The target is ATG12, a ubiquitin-like protein from Plasmodiophora brassicae. The site in question spans a helical surface, neighboring strands and a positively charged loop.

Target sequence: MESSSGSAPGKVVIHLRAGPNADILRKAKYQVDRSAPFSVVQRLLRSLLHLEPKDNLFVYCSAAFCPTPDAVVGDLFDCFAVNNELPVHYCRADAWG

The starting minibinder, 63 residues long: SNMRERALDAGINLILTELAKFSRRGARRAMRAALRRDFPGLSDKEVEEVVEELLKIWENVYG

The two are predicted to dock like this:
């Protein structure tokens, strides 16, 4: 039985969550192809936050895991999804200090 | 909240779900067509402004 809610076939919902000192997005949930590389999510975030190439951005799926740009979004979803959405956390500064 | 913001949101969704393998010219045409179809209250000028903003995002994501 397919347990998709709010997404089309072959796509997953990502939920972009602001970390410490990061701007909160007006729209935080997006559909992305399962086959997409994680770099698509990273570059989307940079656009939404109006970041310049020199600006830092940290993006992570769990407290200890920052996916590589080549990671497949569908694989990340299968490993880390909560309530049928992939939580993707972002922040501008190294805030765990 | 306003129609321009909703058009931008819809356009970003289109970029992510359908336009990954389009050419720049093809992506522009698809964006324009979708906005005219789904947001008929936008003027031609507003459509072109939103399309240009969307193209910057598309190019950053896939370029």
């Amino acid at each position: 039985m397919e347990s998709s809610s709010g997404s089309a076939p072959g796509k997953v919902v990502i939920h972009l969550r602001a970390g410490p000192n990061a701007d909160i997005l007006r729209k935080a949930k997006y559909q992305v192809d399962r086959s997409a590389p994680f770099s698509v999510v990273q570059r989307l975030l940079r656009s939404l936050l109006h970041l310049e190439p020199k600006d830092n951005l940290f993006v992570y799926c769990s407290a200890a895991f920052c996916p590589t740009p080549d990671a497949v979004v569908g694989d990340l979803f299968d490993c880390f999804a909560v309530n049928n959405e992939l939580p993707v956390h972002y922040c501008r500064a190294d805030a765990w200090g | 909240s306003n129609m321009r913001e909703r058009a931008l949101d819809a356009g970003i969704n289109l970029i992510l779900t359908e336009l990954a393998k389009f050419s720049r010219r093809g992506a522009r045409r698809a964006m324009r067509a979708a906005l005219r179809r789904d947001f008929p209250g936008l003027s031609d000028k507003e459509v072109e402004e939103v399309v240009e903003e969307l193209l910057k995002i598309w190019e950053n994501v896939y370029g």

The binder's first helix sets Glu5 and Asp9 against the target loop at Arg26, Ile12 and Leu16 against Tyr30, and Thr17 against Lys11 and Gln31. Its third helix uses Ile57, Asn60 and Val61 to cover target Val40, Arg43, Leu44 and Ser47.

Every structure and binding verdict here comes from computation, not experiment. Each step makes swaps in the current lead, the best design so far, and they carry forward only if the variant beats it.

Q: What does E5K+V61R do to the starting design?

A: Predicted affinity falls sharply. The binder sits differently, and neither new side chain keeps a steady contact. Binder Glu5 had rested on target Arg26, and Val61 on Val40, Arg43 and Leu44, so both swaps put positive charge near an arginine, which plausibly repels it.

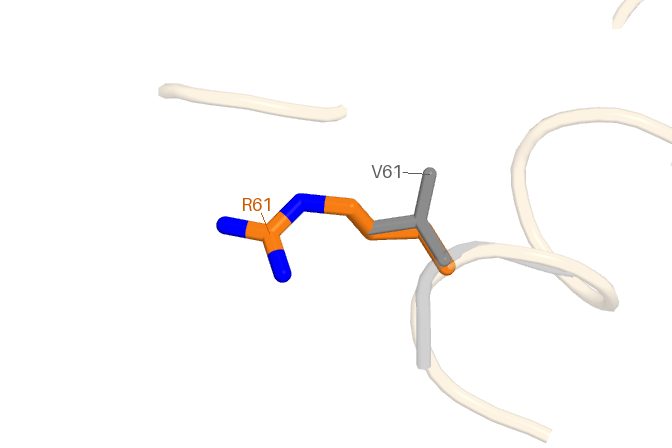
V61R, with the old binder laid onto the new pose and no target residue near enough to draw; close-ups show old side chains in gray, new ones in orange and target residues in blue. Throughout, dashed lines are the polar contacts of just the one model drawn; the description keeps to bonds found in a majority of the models.

Q: How does E5N+D9P+I57R fare?

A: It comes out far behind in the prediction, with no reliable placement on the target. Proline cannot make binder Asp9's salt bridge to target Arg26 and tends to break helices, though the other swaps may contribute.

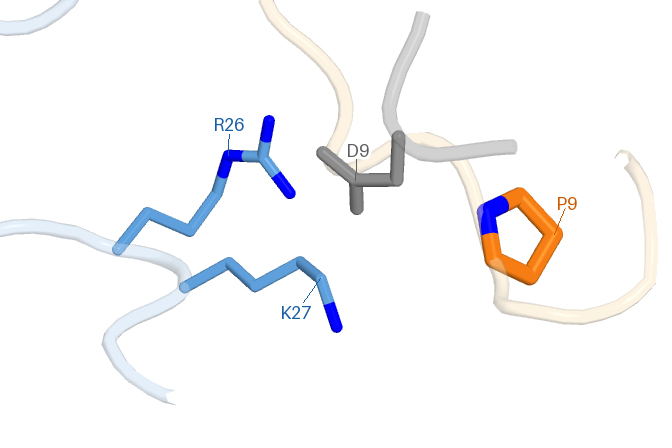
D9P, overlaid on the earlier pose beside target Arg26 and Lys27.

Q: What about D9Y+L16A+I57A?

A: This is a large predicted loss, and the binding arrangement becomes uncertain. The acid facing target Arg26 is gone, and the alanines probably leave gaps where binder Leu16 met Tyr30 and Leu44 and binder Ile57 met Ser47.

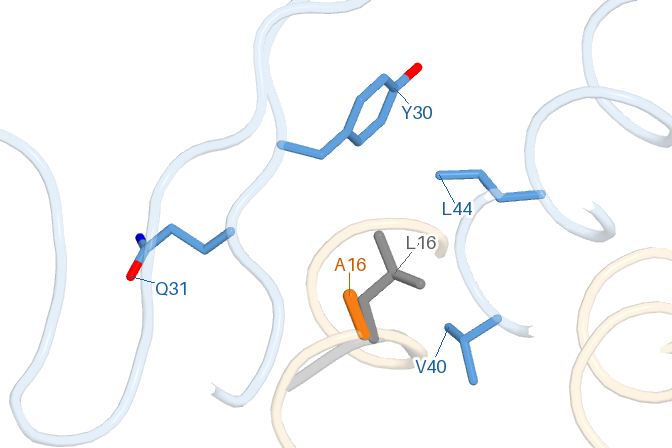
L16A on the earlier pose, with target Tyr30, Gln31, Val40 and Leu44.

Q: Where does T17I+V61E land?

A: The modelled interaction gets much weaker, and no convincing pose emerges. Binder position 17 loses its hydroxyl beside polar target Lys11 and Gln31, while Glu61 would bring charge to oily Val40 and Leu44. Either could be costly.

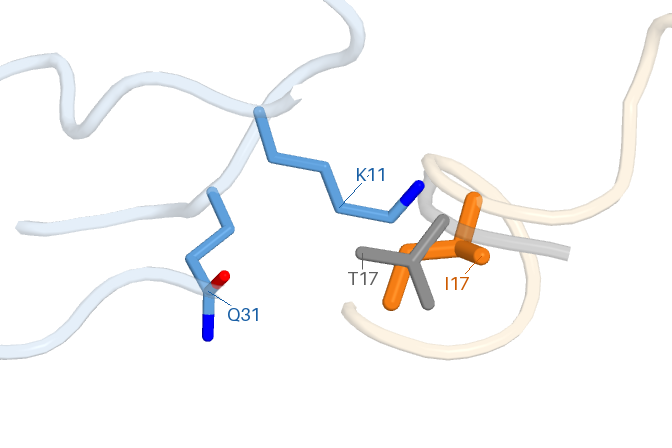
T17I, superimposed on the earlier pose near target Lys11 and Gln31.

Q: What happens with L16M+I57V+V61A?

A: Predicted affinity falls. The binder shifts: its Met16 reaches target Val32 and Val40 as well as Tyr30 and Leu44, Val57 stays on Ser47, and Ala61 leaves the helical patch for Tyr30. Binder Asn13 gains a hydrogen bond to target Asp33, but Glu5 and Asp9 let go of the loop, which may outweigh the additions.

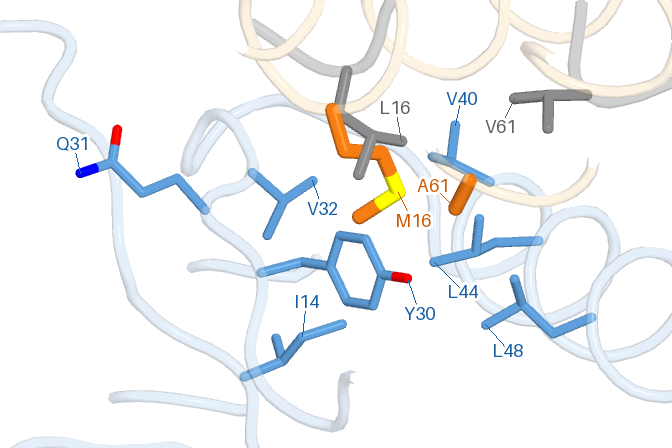
L16M and V61A among target Tyr30, Val32, Val40 and Leu44.

Q: How does I57L+N60D compare?

A: It comes out ahead in the prediction and becomes the current lead. Binder position 57 moves from target Ser47 to Leu44, a natural partner for leucine. Binder Asp60 keeps the hydrogen bond to Ser47 and nestles against it. Asn60's bond to the target Arg43 backbone goes, while the binder's Gly63 backbone gains one to Arg43. An acid may suit this positive neighborhood, but neither swap is tested alone.

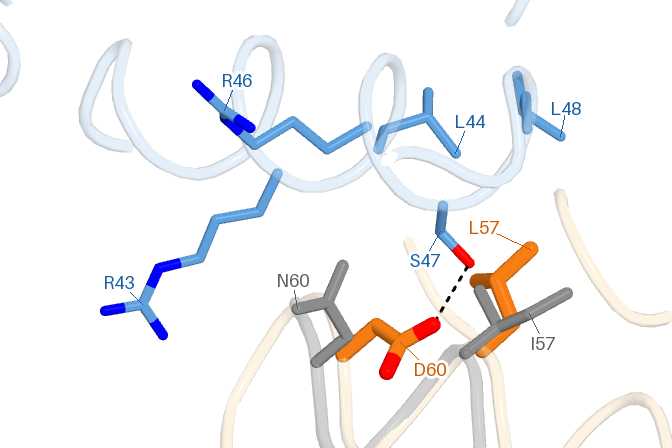
N60D and I57L with target Arg43, Leu44, Arg46 and Ser47.

Q: What does E5I+L57Y+Y62L do to this lead?

A: It is predicted to diminish binding greatly, leaving the pose unresolved. The binder loses an acid beside target Arg26, and Tyr57 may crowd target Leu44. Binder Tyr62 had only grazed Val40 and Arg43.

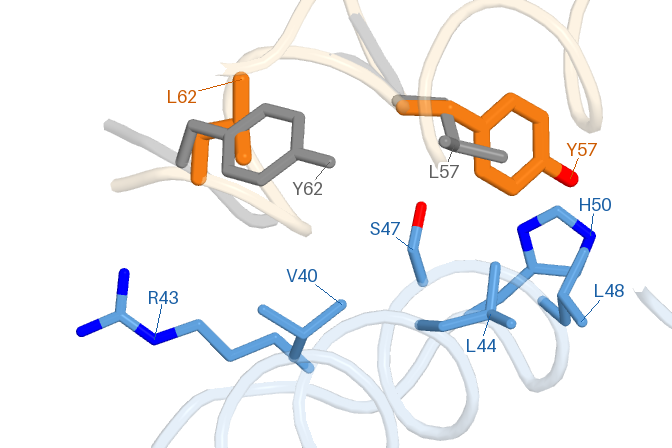
L57Y and Y62L on the earlier pose, facing target Val40, Arg43, Leu44 and Ser47.

Q: And E5D+L57I+G63M?

A: Predicted affinity rises, making this the current lead. Binder Asp5 stays against target Arg26 and adds a salt bridge, a possible source of the gain. Elsewhere contact thins: binder Ile57 only brushes Leu44, Ser47 and Leu48, and Met63 loses glycine's backbone hydrogen bond to target Arg43.

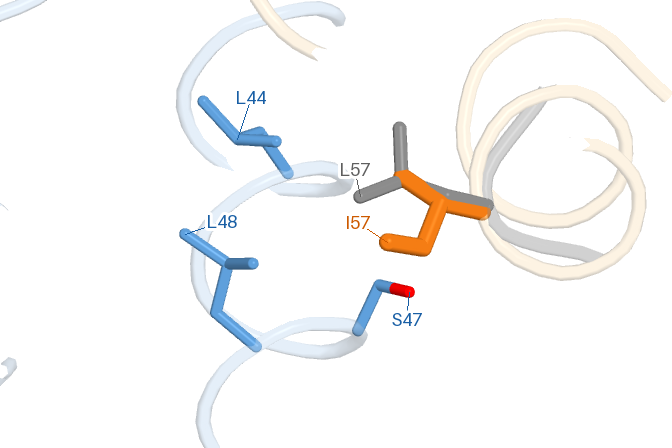
L57I beside target Leu44, Ser47 and Leu48.

Q: What comes of L8A+D9E?

A: A large predicted loss. Binder Glu9 still touches target Lys27 but loses the Arg26 salt bridge, and Ala8 gives up leucine's faint contact with Arg26. Binder Thr17 picks up target Val32. Since the charge is unchanged, side-chain length may matter at position 9, though L8A could share the blame.

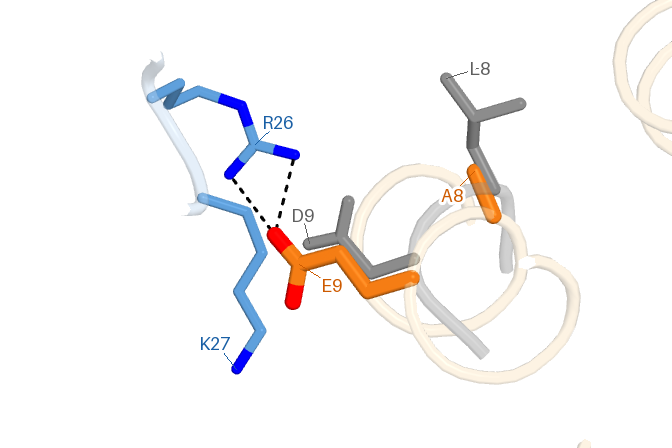
D9E and L8A next to target Arg26 and Lys27.

Q: How does D5W+D9A+T17Y turn out?

A: Predicted affinity falls steeply, and the binder cannot be placed with confidence. Both acids that paired with target Arg26 are removed, and tyrosine may be too bulky beside target Lys11 and Gln31.

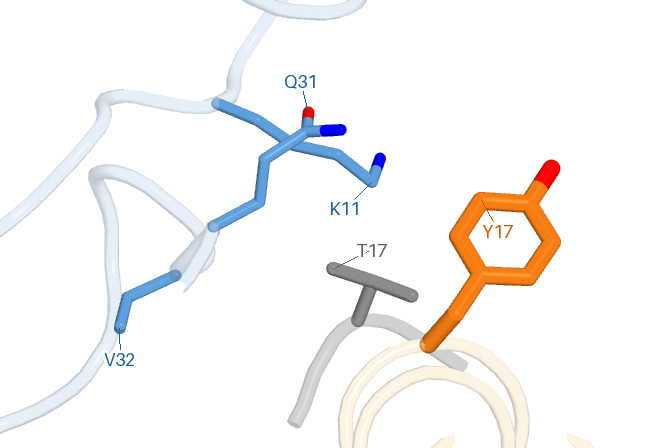
T17Y, overlaid on the earlier pose with target Lys11, Gln31 and Val32.

Q: What is the effect of D60S+V61I?

A: The modelled interaction gets weaker. Binder Ser60 loses aspartate's hydrogen bonds to target Ser47 and Arg43, whereas Ile61 keeps valine's contacts and adds packing against Arg43. Binder Ile57 settles onto Ser47, and Asn13 loses a hydrogen bond to the target Gln31 backbone. The missing polar links look the likelier cause.

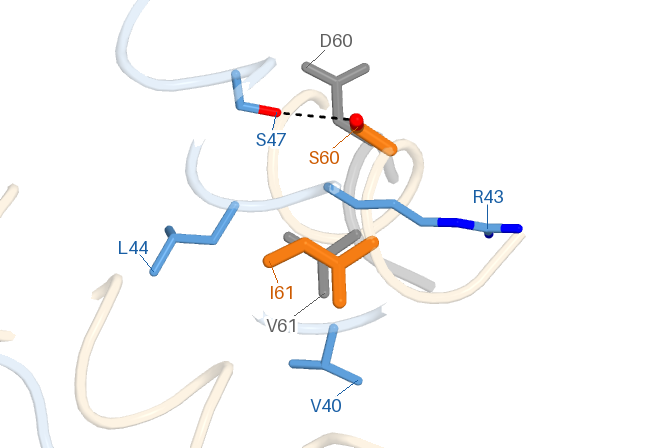
V61I and D60S against target Val40, Arg43, Leu44 and Ser47.

Q: Where does I57T+V61N stand?

A: Far behind in the prediction, without a trustworthy pose. Both swaps make the binder's third helix more polar, and asparagine is probably a poor cover for target Val40 and Leu44.

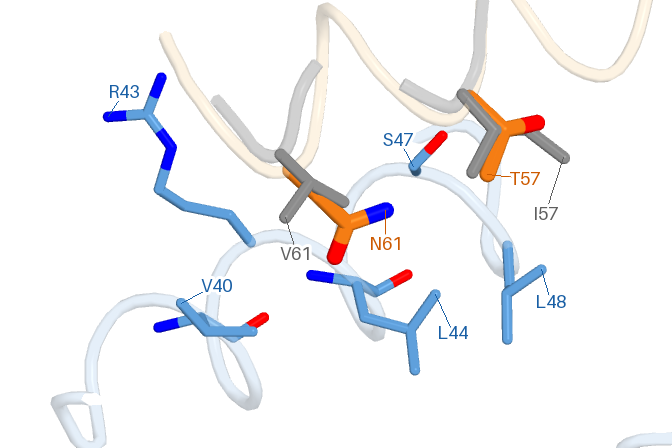
V61N and I57T on the earlier pose, near target Val40, Leu44, Ser47 and Leu48.

Q: What does D5Q+I12V+M63S bring?

A: It is predicted to diminish binding. Binder Gln5 still leans on target Arg26 but cannot form a salt bridge. Val12 keeps contact with target Tyr30 using a smaller side chain, and Ser63 restores a backbone hydrogen bond to target Arg43. That bond apparently fails to offset the lost charge or bulk.

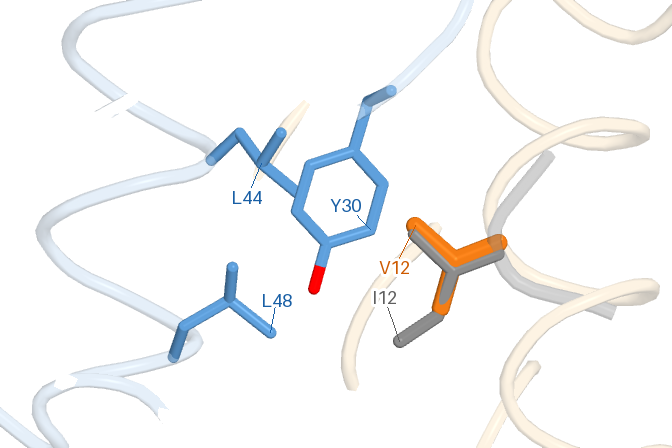
I12V with target Tyr30, Leu44 and Leu48.

Q: How about L8Y+D60P+M63L?

A: The modelled interaction gets far weaker, and its geometry is unclear. Binder positions 8 and 63 had little contact, so suspicion falls on Pro60, which removes the side chain that bonded to target Ser47 and may distort the helix.

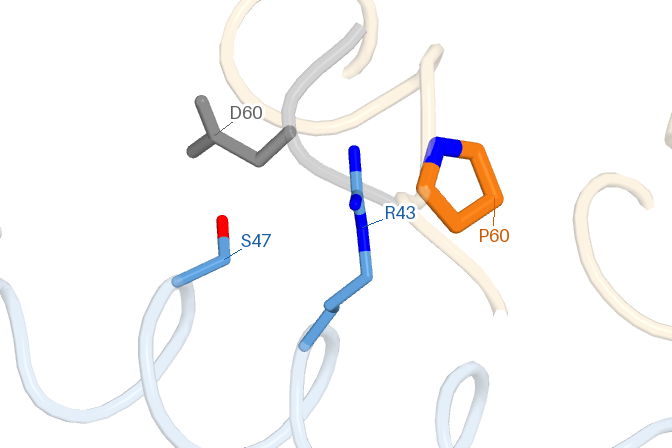
D60P, superimposed on the earlier pose by target Arg43 and Ser47.

Q: What follows from I57R+E59L?

A: A heavy predicted loss, with no dependable pose. Both original residues only skimmed the target, so their contacts explain little. Adding an arginine and removing an acid may disfavor the approach to target Arg43.

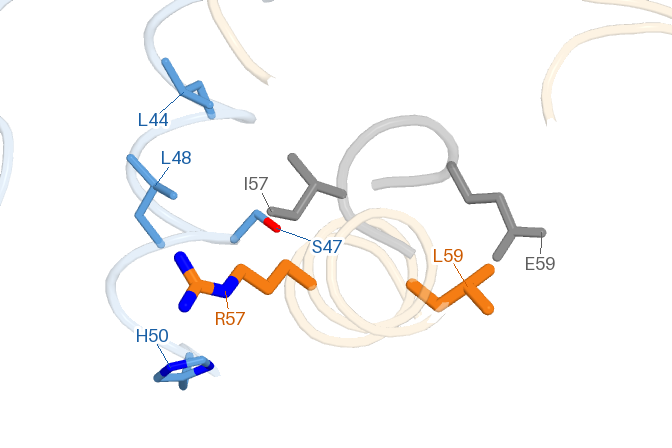
I57R and E59L on the earlier pose, with target Leu44, Ser47, Leu48 and His50.

Q: How does D5E+N13Q+V61I fare?

A: It is predicted to boost binding and becomes the current lead. Binder Gln13 keeps the hydrogen bond to the target Gln31 backbone and now also lies against that residue. Binder Ile61 holds Val40 and Leu44, trading a backbone hydrogen bond with Arg43 for packing. Binder Glu5 touches Arg26 without the salt bridge, so a fuller fit elsewhere may compensate.

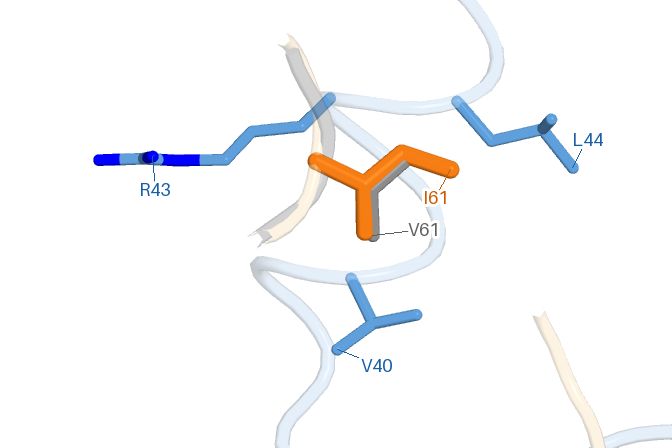
V61I against target Val40, Arg43 and Leu44.

Q: What happens with L8F+I57L+Y62E?

A: Predicted affinity falls a long way, and the binder's placement is uncertain. These positions had marginal contacts, which offer no clear explanation. Leu57 appeared in an earlier lead, hinting that Phe8 or Glu62 is responsible, perhaps by disturbing the binder's fold.

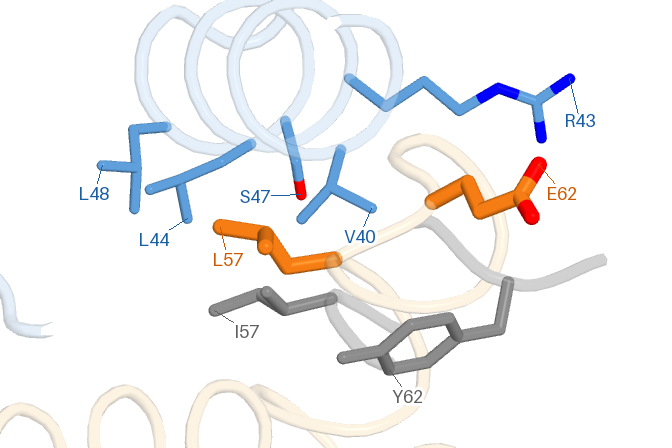
Y62E and I57L, overlaid on the earlier pose near target Val40, Arg43, Ser47 and Leu48.

Q: What about L8F+L16A+D60E?

A: It comes out far behind in the prediction, with no reliable binding mode. Alanine probably cannot span target Tyr30 and Leu44 as binder Leu16 does, and the longer Glu60 may misalign the hydrogen bond to target Ser47. Phe8's share is unknown.

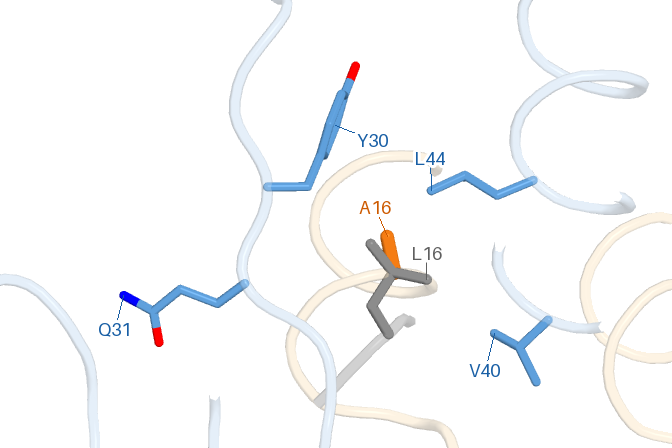
L16A among target Tyr30, Gln31, Val40 and Leu44.

The best design overall comes from the D5E+N13Q+V61I step: SNMRERALDAGIQLILTELAKFSRRGARRAMRAALRRDFPGLSDKEVEEVVEELLKIWEDIYM

It stands far ahead of the start in the prediction, with a confidently modelled interface. Binder positions 5 and 57 have returned to their original residues, leaving N13Q+N60D+V61I+G63M as the net change.

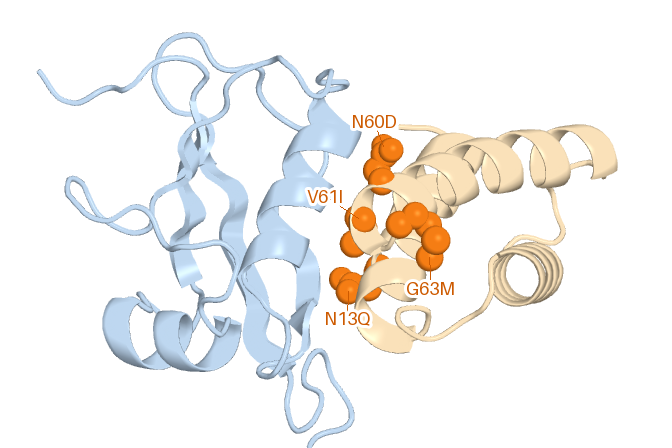
The whole final complex, with the target pale blue, the binder pale orange and side chains that differ from the start as orange spheres.

So what does this target want? Because the swaps come in groups, individual preferences are inferences. On the binder's first helix, the predictions favor acids facing target Arg26: aspartate at 9, and either aspartate or glutamate at 5. They favor substantial hydrophobic side chains, Ile12 and Leu16, over target Tyr30, with polar Gln13 and compact Thr17 alongside target Gln31.

On the third helix, they favor aspartate at 60 to hydrogen-bond with target Ser47, and a branched hydrophobic residue at 61 to cover Val40, Arg43 and Leu44. Isoleucine or leucine suits the edge at 57. The changes to avoid, by these predictions, are prolines in the contact helices, positive charge near the target's arginines, alanine at 16, and polar or charged side chains at 61.